# Fitting a Nanobody to a Glyoxalase Surface

How do you bind a surface where oily side chains sit among charged ones? This site on a glyoxalase from Azospirillum mixes isoleucine, leucine, methionine and phenylalanine with arginine and glutamate. Covering hydrocarbon is generally favorable, but stripping water from a charge has a cost, and a binder must balance the two.

Target sequence: MSDQTVIHPPSGTGILIAVGGAEDGLIDQHFGQAEEFLVYALEPGGGRLIERRFIAVHSRGGEDRRATIVRMLGDCRALLVAKVGEAPRKLLADAGIEATDRFAGRSVEAALAELAMTA

Starting nanobody: EVQLVESGGGVVQPGGSLRLSCAASGFTFSRSLMYWYRQAAGIERELIASINPRGSPNYVDSVKGRFTISRDNSENTMYLQMNSLRAEDTGLYYCAALEITIYPPGRFSIRDFWGQGTLVTVSS

Computed backbone of the complex, before any changes:
Amino acid sequence: MSDQTVIHPPSGTGILIAVGGAEDGLIDQHFGQAEEFLVYALEPGGGRLIERRFIAVHSRGGEDRRATIVRMLGDCRALLVAKVGEAPRKLLADAGIEATDRFAGRSVEAALAELAMTA
Amino acid sequence: EVQLVESGGGVVQPGGSLRLSCAASGFTFSRSLMYWYRQAAGIERELIASINPRGSPNYVDSVKGRFTISRDNSENTMYLQMNSLRAEDTGLYYCAALEITIYPPGRFSIRDFWGQGTLVTVSS
Repeated sequence: MSDQTVIHPPSGTGILIAVGGAEDGLIDQHFGQAEEFLVYALEPGGGRLIERRFIAVHSRGGEDRRATIVRMLGDCRALLVAKVGEAPRKLLADAGIEATDRFAGRSVEAALAELAMTA
Repeated sequence: EVQLVESGGGVVQPGGSLRLSCAASGFTFSRSLMYWYRQAAGIERELIASINPRGSPNYVDSVKGRFTISRDNSENTMYLQMNSLRAEDTGLYYCAALEITIYPPGRFSIRDFWGQGTLVTVSS
């Protein structure tokens, strides 16, 4: 596909970041509490909200909650939550989703700006 | 291999000062978020301070005004200056790092590293 040998700065075209809940603009919901995920495109300087994904909308009868989350976030590269246990972290990592709680208590805006900065 | 090696811990009286260092190797320090955590006996590790690649710090309330986090990207070293130490500051202090990498075409990875800790004891 397109040649990426000319490295461009991070943009919202290739990297999606999910955030658990964040109803008050803070990363304060644990993985086990979240009922929705806000999906952001990572761009220079921060993130742009693309959509909100609700577990109830994606749920299938009989499907385990964690399996629903892995499937509904399949296009995301990272998940920011206030707390995530080792088992769900490994499950998500096996599916290509890097879950982290290192931004607990931070505003979503600040966390995404810092992620964009490290690129 | 990645290494985070803390140093500077010790025994100090209340009101005293200590300076911790974290020497890093094996990853891209200058692009990483860096953290100090502490762990008192019987308690989970708690975040106390963080510093982003540009040197902007963040602190939990209990250490604001007493602790100063800093980094020297040319030396791959992070520091924690601890002043006005209290008995409640006693614990094992860990350096931690979060390396975030974006590679074409759109690859994104997070690597999470921990040091082994340096002991700080504040006793009268």

Every structure and outcome here is computed rather than measured, with each mutation's effect inferred from a model's assessment of the interface. Numbering runs sequentially along each chain, without an antibody scheme, and residues belong to the nanobody unless marked as the target's. Each round modifies the current lead, initially the starting nanobody.

## Round 1: R31N/L33P

True or false: R31N/L33P binds less tightly than the current lead.

Prediction: True, far less tightly. In the lead's CDR1 loop, R31 grazes target T118, while L33 rests against target F103 and E114. The variant cannot be placed reliably. Proline may distort the backbone, but we cannot separate the two mutations.

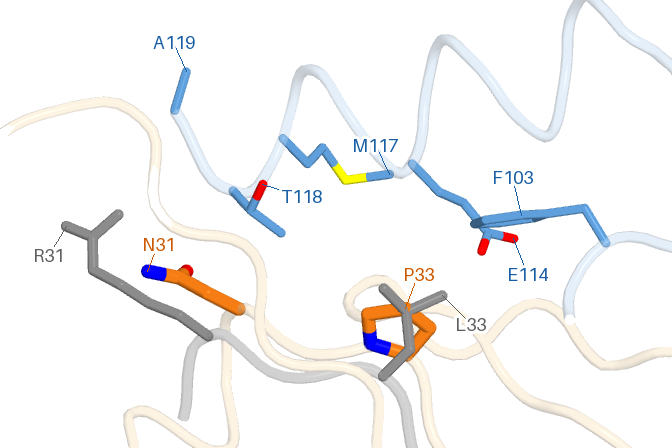
R31N/L33P near target F103, E114 and T118, with old side chains gray, new ones orange and target residues blue. These views use one predicted model apiece and draw its polar contacts as dashes; the text counts only contacts that most of the models share.

## Round 2: L98S/F108D

If I introduce L98S/F108D, does binding go down?

Prediction: Yes, it drops sharply. In CDR3, L98 lies against target R102 and F103, and F108 covers target I15, I17, R77 and A78. With both made small and polar, no dependable binding arrangement emerges, plausibly because too much hydrophobic contact is lost.

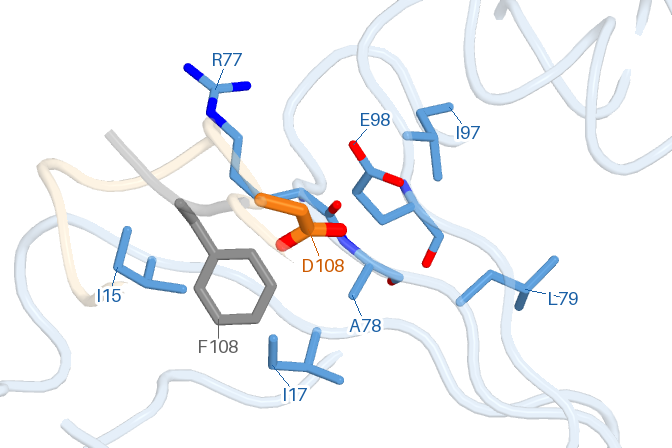
F108D, overlaid on the lead's pose, near target I15, I17, R77 and A78.

## Round 3: F108E

Would F108E count as an affinity-maturing mutation?

Prediction: No, it erodes affinity. The variant's placement is uncertain, but consider what the phenylalanine covers. Target I15, I17 and A78 form a nonpolar patch on the strands, probably a poor home for a carboxylate even with target R77 nearby.

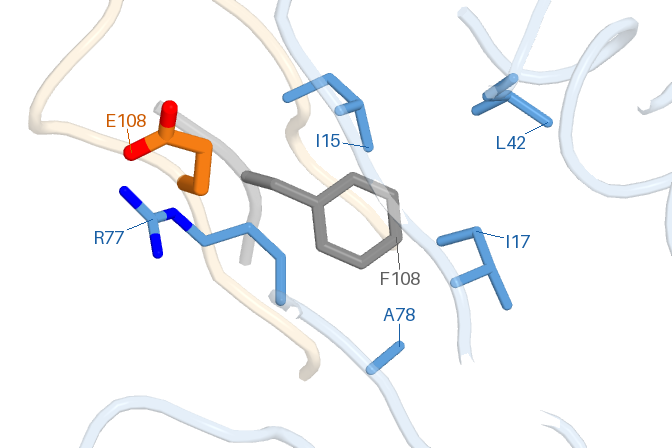
F108E, overlaid on the lead's pose, near target I15, I17, R77 and A78.

## Round 4: I100L

Can you tell me whether I100L binds less or more avidly than the current lead?

Prediction: Far less avidly. I100 in CDR3 meets the target's helical residues L115 and T118. Leucine is similarly oily, yet yields no convincing complex. The position of the side chain's branch may matter, though the contacts do not show why.

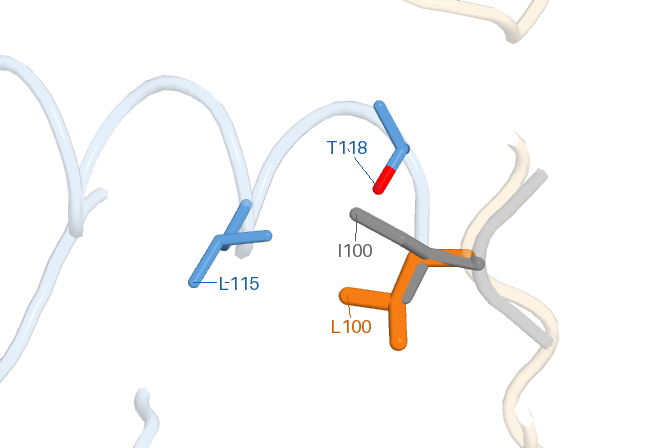
I100L beside target L115 and T118.

## Round 5: P53I

True or false: P53I loosens the nanobody's hold.

Prediction: False; it binds far more tightly and becomes the current lead. In CDR2, proline touches only target M117, whereas isoleucine also reaches target T118. R31 gains a hydrogen bond to that threonine's backbone as well. The branched side chain seems to seat the nanobody better against the helix.

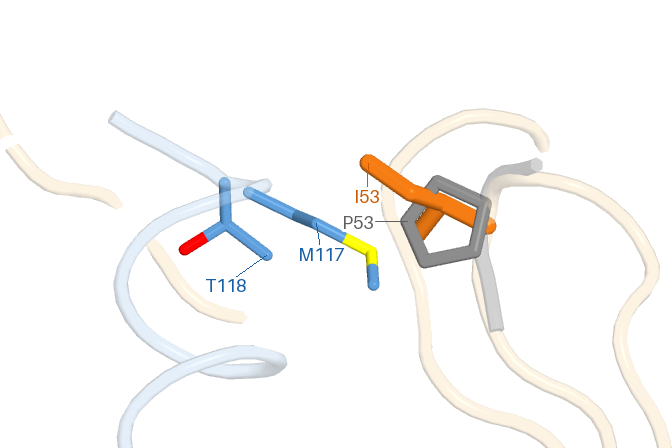
P53I beside target M117 and T118.

## Round 6: L98P

So if I now introduce L98P, does binding fall?

Prediction: Yes, steeply. Leucine leans on the target loop carrying R102 and F103, and with proline the model finds no trustworthy fit. Proline has a shorter reach and no backbone NH, so it may spoil both this contact and the base of CDR3.

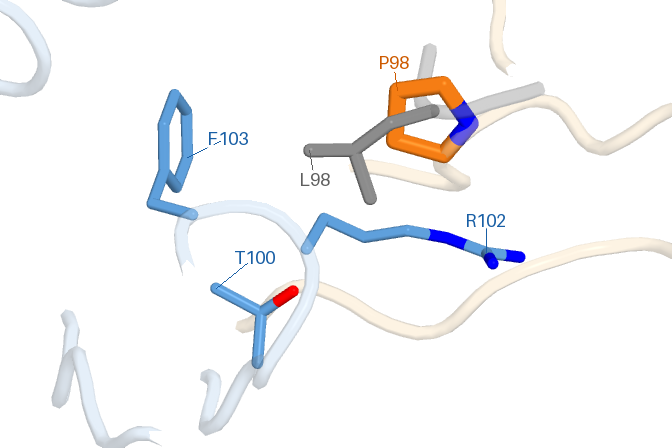
L98P, overlaid on the lead's pose, near target T100, R102 and F103.

## Round 7: F108Q/S109N

Does F108Q/S109N mature affinity?

Prediction: No, it erodes affinity severely. In this lead, F108 contacts target I15, I17, R77, A78, E98 and L115, while S109 only brushes target E98. The variant has no reliable placement. A polar amide over the oily patch is the likelier cause, though S109N may contribute.

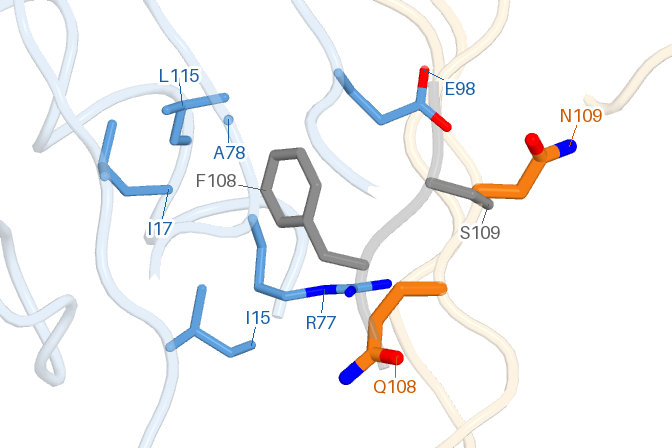
F108Q/S109N, overlaid on the lead's pose, near target I15, I17, A78 and E98.

## Round 8: I110L

Would you say I110L binds less or more avidly?

Prediction: More avidly, so it joins P53I in the current lead. Either side chain at this CDR3 position sits against target E98 and T100. Elsewhere, Y35 gains a hydrogen bond to the backbone of target R102, the F108 backbone gains one to target R77, and D112 forms a salt bridge with target R89. Leucine's shape may let these other residues settle closer.

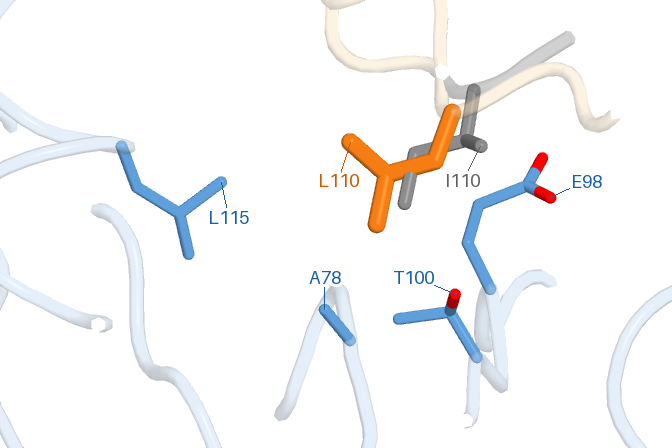
I110L among target A78, E98, T100 and L115.

## Round 9: L33D

True or false: L33D binds less tightly than the current lead.

Prediction: True, by a wide margin. L33 presses against target F103, and the aspartate variant cannot be positioned with confidence. A short, charged side chain is presumably a poor partner for that aromatic ring.

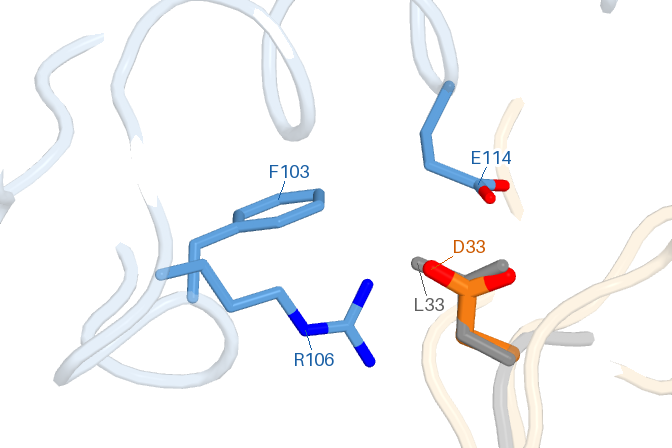
L33D near target F103, R106 and E114.

## Round 10: R54M/R107Y

Suppose I introduce R54M/R107Y: does binding go down?

Prediction: Yes, it drops. R54 in CDR2 lies against target M117, which methionine hardly reaches. Position 107 in CDR3 trades a faint contact with target R77 for one with target I15. Hydrogen bonds from Y35 to target R102 and from G106 to target R77 disappear, as does F108's contact with target E98. Either mutation could be responsible.

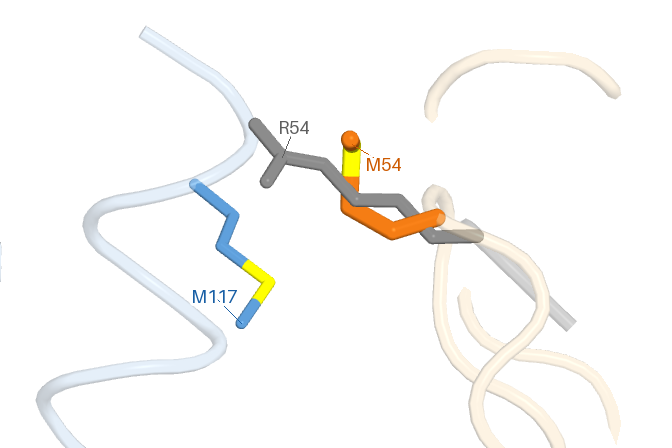
R54M beside target M117.

## Round 11: N58Y

Is N58Y an affinity-maturing mutation?

Prediction: No, affinity stays about flat, and the lead is unchanged. Tyrosine turns a glancing CDR2 contact with target R106 into fuller packing, but Y35 loses its hydrogen bond to the backbone of target R102. The gain and loss may cancel.

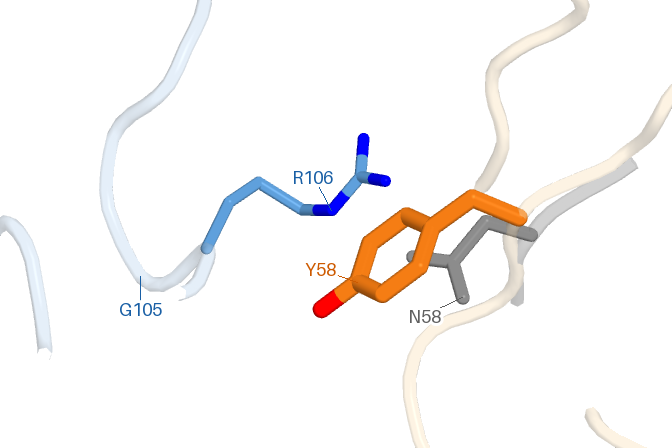
N58Y beside target G105 and R106.

## Round 12: F108L/D112E

May I ask whether F108L/D112E binds less or more avidly?

Prediction: More avidly, and both mutations enter the current lead. L108 keeps only the contacts with target I15 and E98, while I102 newly reaches target I15. E112, also in CDR3, retains the salt bridge to target R102, loses the one to target R89 and approaches the like-charged target D101. I53 loses contact with target T118, and F113 loses a backbone hydrogen bond to target R102. These contacts do not readily explain the gain, and neither mutation can take sole credit.

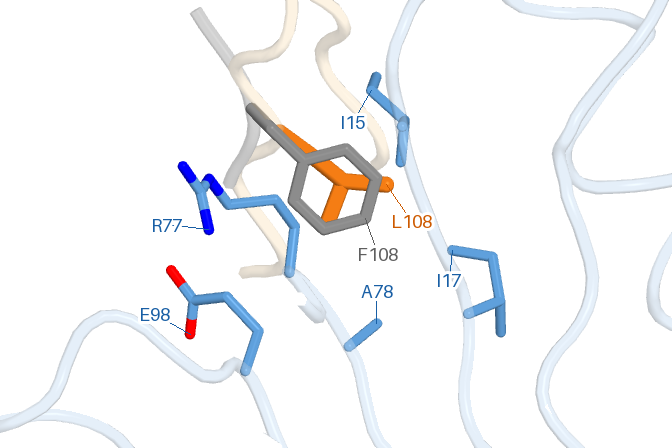
F108L near target I15, I17, R77, A78 and E98.

## Round 13: L110H

True or false: L110H weakens binding.

Prediction: True, greatly. Leucine lies across target E98 and T100, while histidine leaves the complex poorly defined. Those polar residues also have hydrocarbon portions, which probably suit leucine better than a rigid, polar ring.

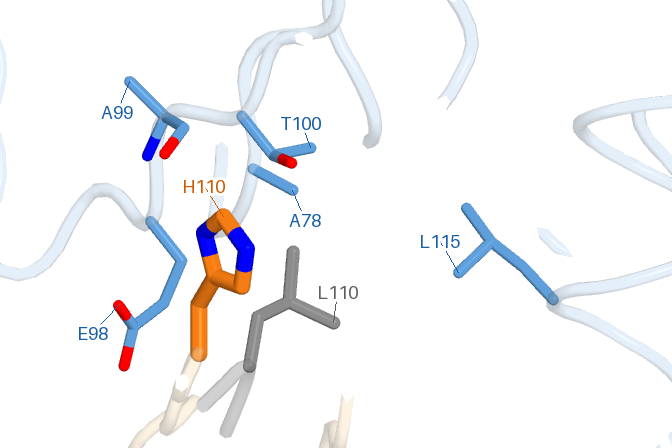
L110H, overlaid on the lead's pose, near target A78, E98 and T100.

## Round 14: I53V

If I introduce I53V, does binding decline?

Prediction: No, it holds roughly steady, and the lead keeps isoleucine. Both side chains contact target M117, so the slightly smaller branched residue appears sufficient.

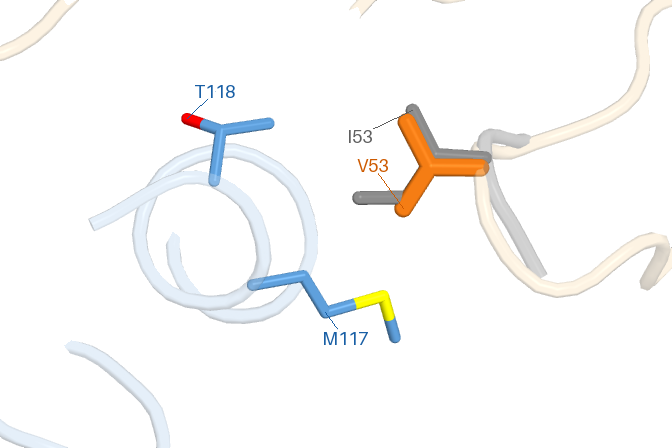
I53V beside target M117 and T118.

## Round 15: I53Y/E112Q

Would you call I53Y/E112Q affinity-maturing?

Prediction: No, it erodes affinity heavily. Y53 reaches target M117 and T118. Q112 gives up the salt bridge to target R102 and instead hydrogen-bonds to target T100 and the backbone of target A99. Target R102 gains hydrogen bonds with the backbones of A97 and F113 but loses one with Y37, while N52 leaves target E114 and L108 leaves target E98. The missing charge pair may explain the drop, but so may tyrosine's bulk.

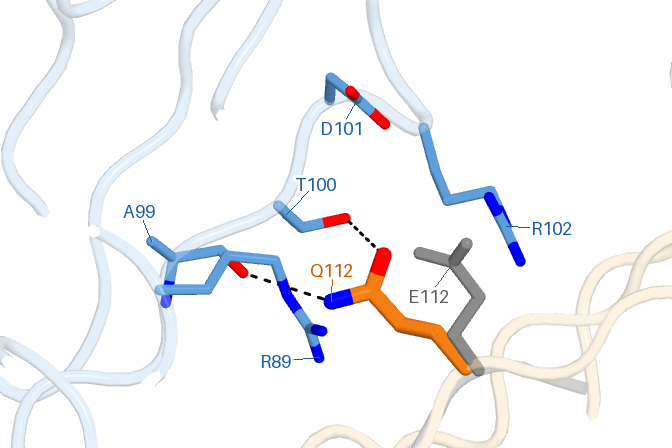
E112Q near target A99, T100, D101 and R102.

## Round 16: L98F

Does L98F bind less or more avidly than the current lead?

Prediction: Far less avidly. Replacing the leucine beside target R102 and F103 gives no credible docking. Since proline also fares badly here, the position seems to need leucine's size and shape as well as its oiliness.

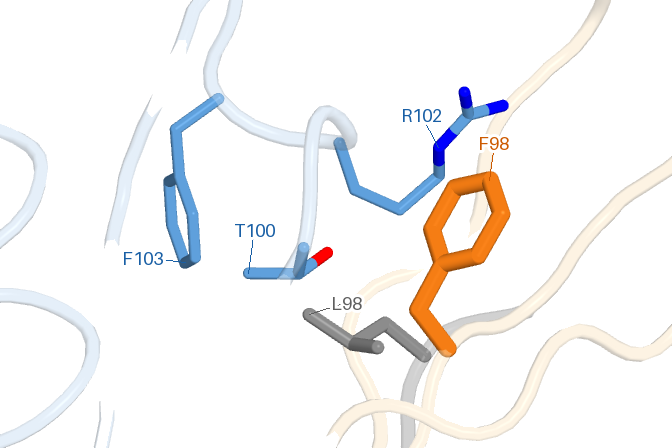
L98F, overlaid on the lead's pose, near target T100, R102 and F103.

## Round 17: L33A

True or false: L33A binds less tightly than the current lead.

Prediction: True, much less tightly. Alanine loses leucine's contact with target F103 and merely skims target E114. R31 gains a hydrogen bond to the backbone of target T118, apparently too little to make up for uncovering the ring.

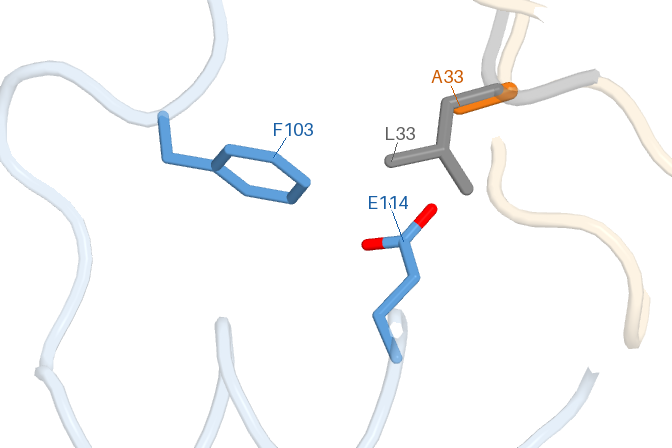
L33A near target F103 and E114.

## What this target wants

The best design of the series is the round 12 variant, carrying P53I/F108L/I110L/D112E, and it is predicted to bind far better than the start.

Final sequence: EVQLVESGGGVVQPGGSLRLSCAASGFTFSRSLMYWYRQAAGIERELIASINIRGSPNYVDSVKGRFTISRDNSENTMYLQMNSLRAEDTGLYYCAALEITIYPPGRLSLREFWGQGTLVTVSS

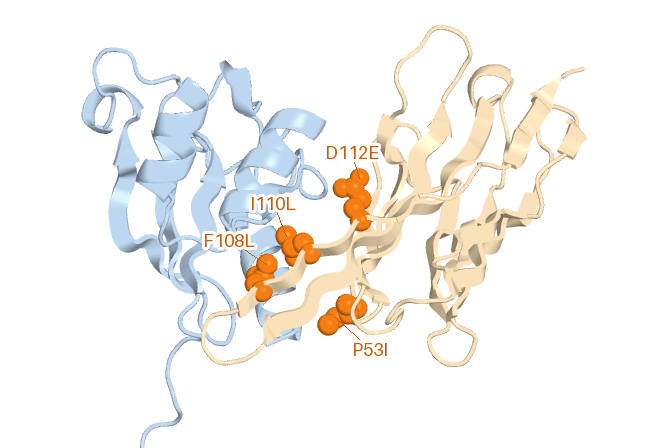
The whole final complex, with the target pale blue, the nanobody pale orange and side chains that differ from the start as orange spheres.

The predictions favor closely fitted aliphatic side chains: L33 against target F103, L98 against target R102 and F103, and I100 against target L115 and T118. Beside target M117, position 53 does well with isoleucine or valine. On the target's strands, they favor leucine at 110 and a hydrophobic residue at 108, either phenylalanine or, alongside E112, leucine.

They also favor designs that surround target R102. In the final model, E112 supplies an opposite charge, Y35 and Y37 supply hydrogen bonds, and W114 adds packing, although their separate contributions are untested.

The predictions argue against polar or charged replacements at 33, 108 and 110, shrinking 33, and proline or phenylalanine at 98. Even isomers deserve a separate test at each position: changing isoleucine to leucine improves modelled binding at 110 and sharply reduces it at 100.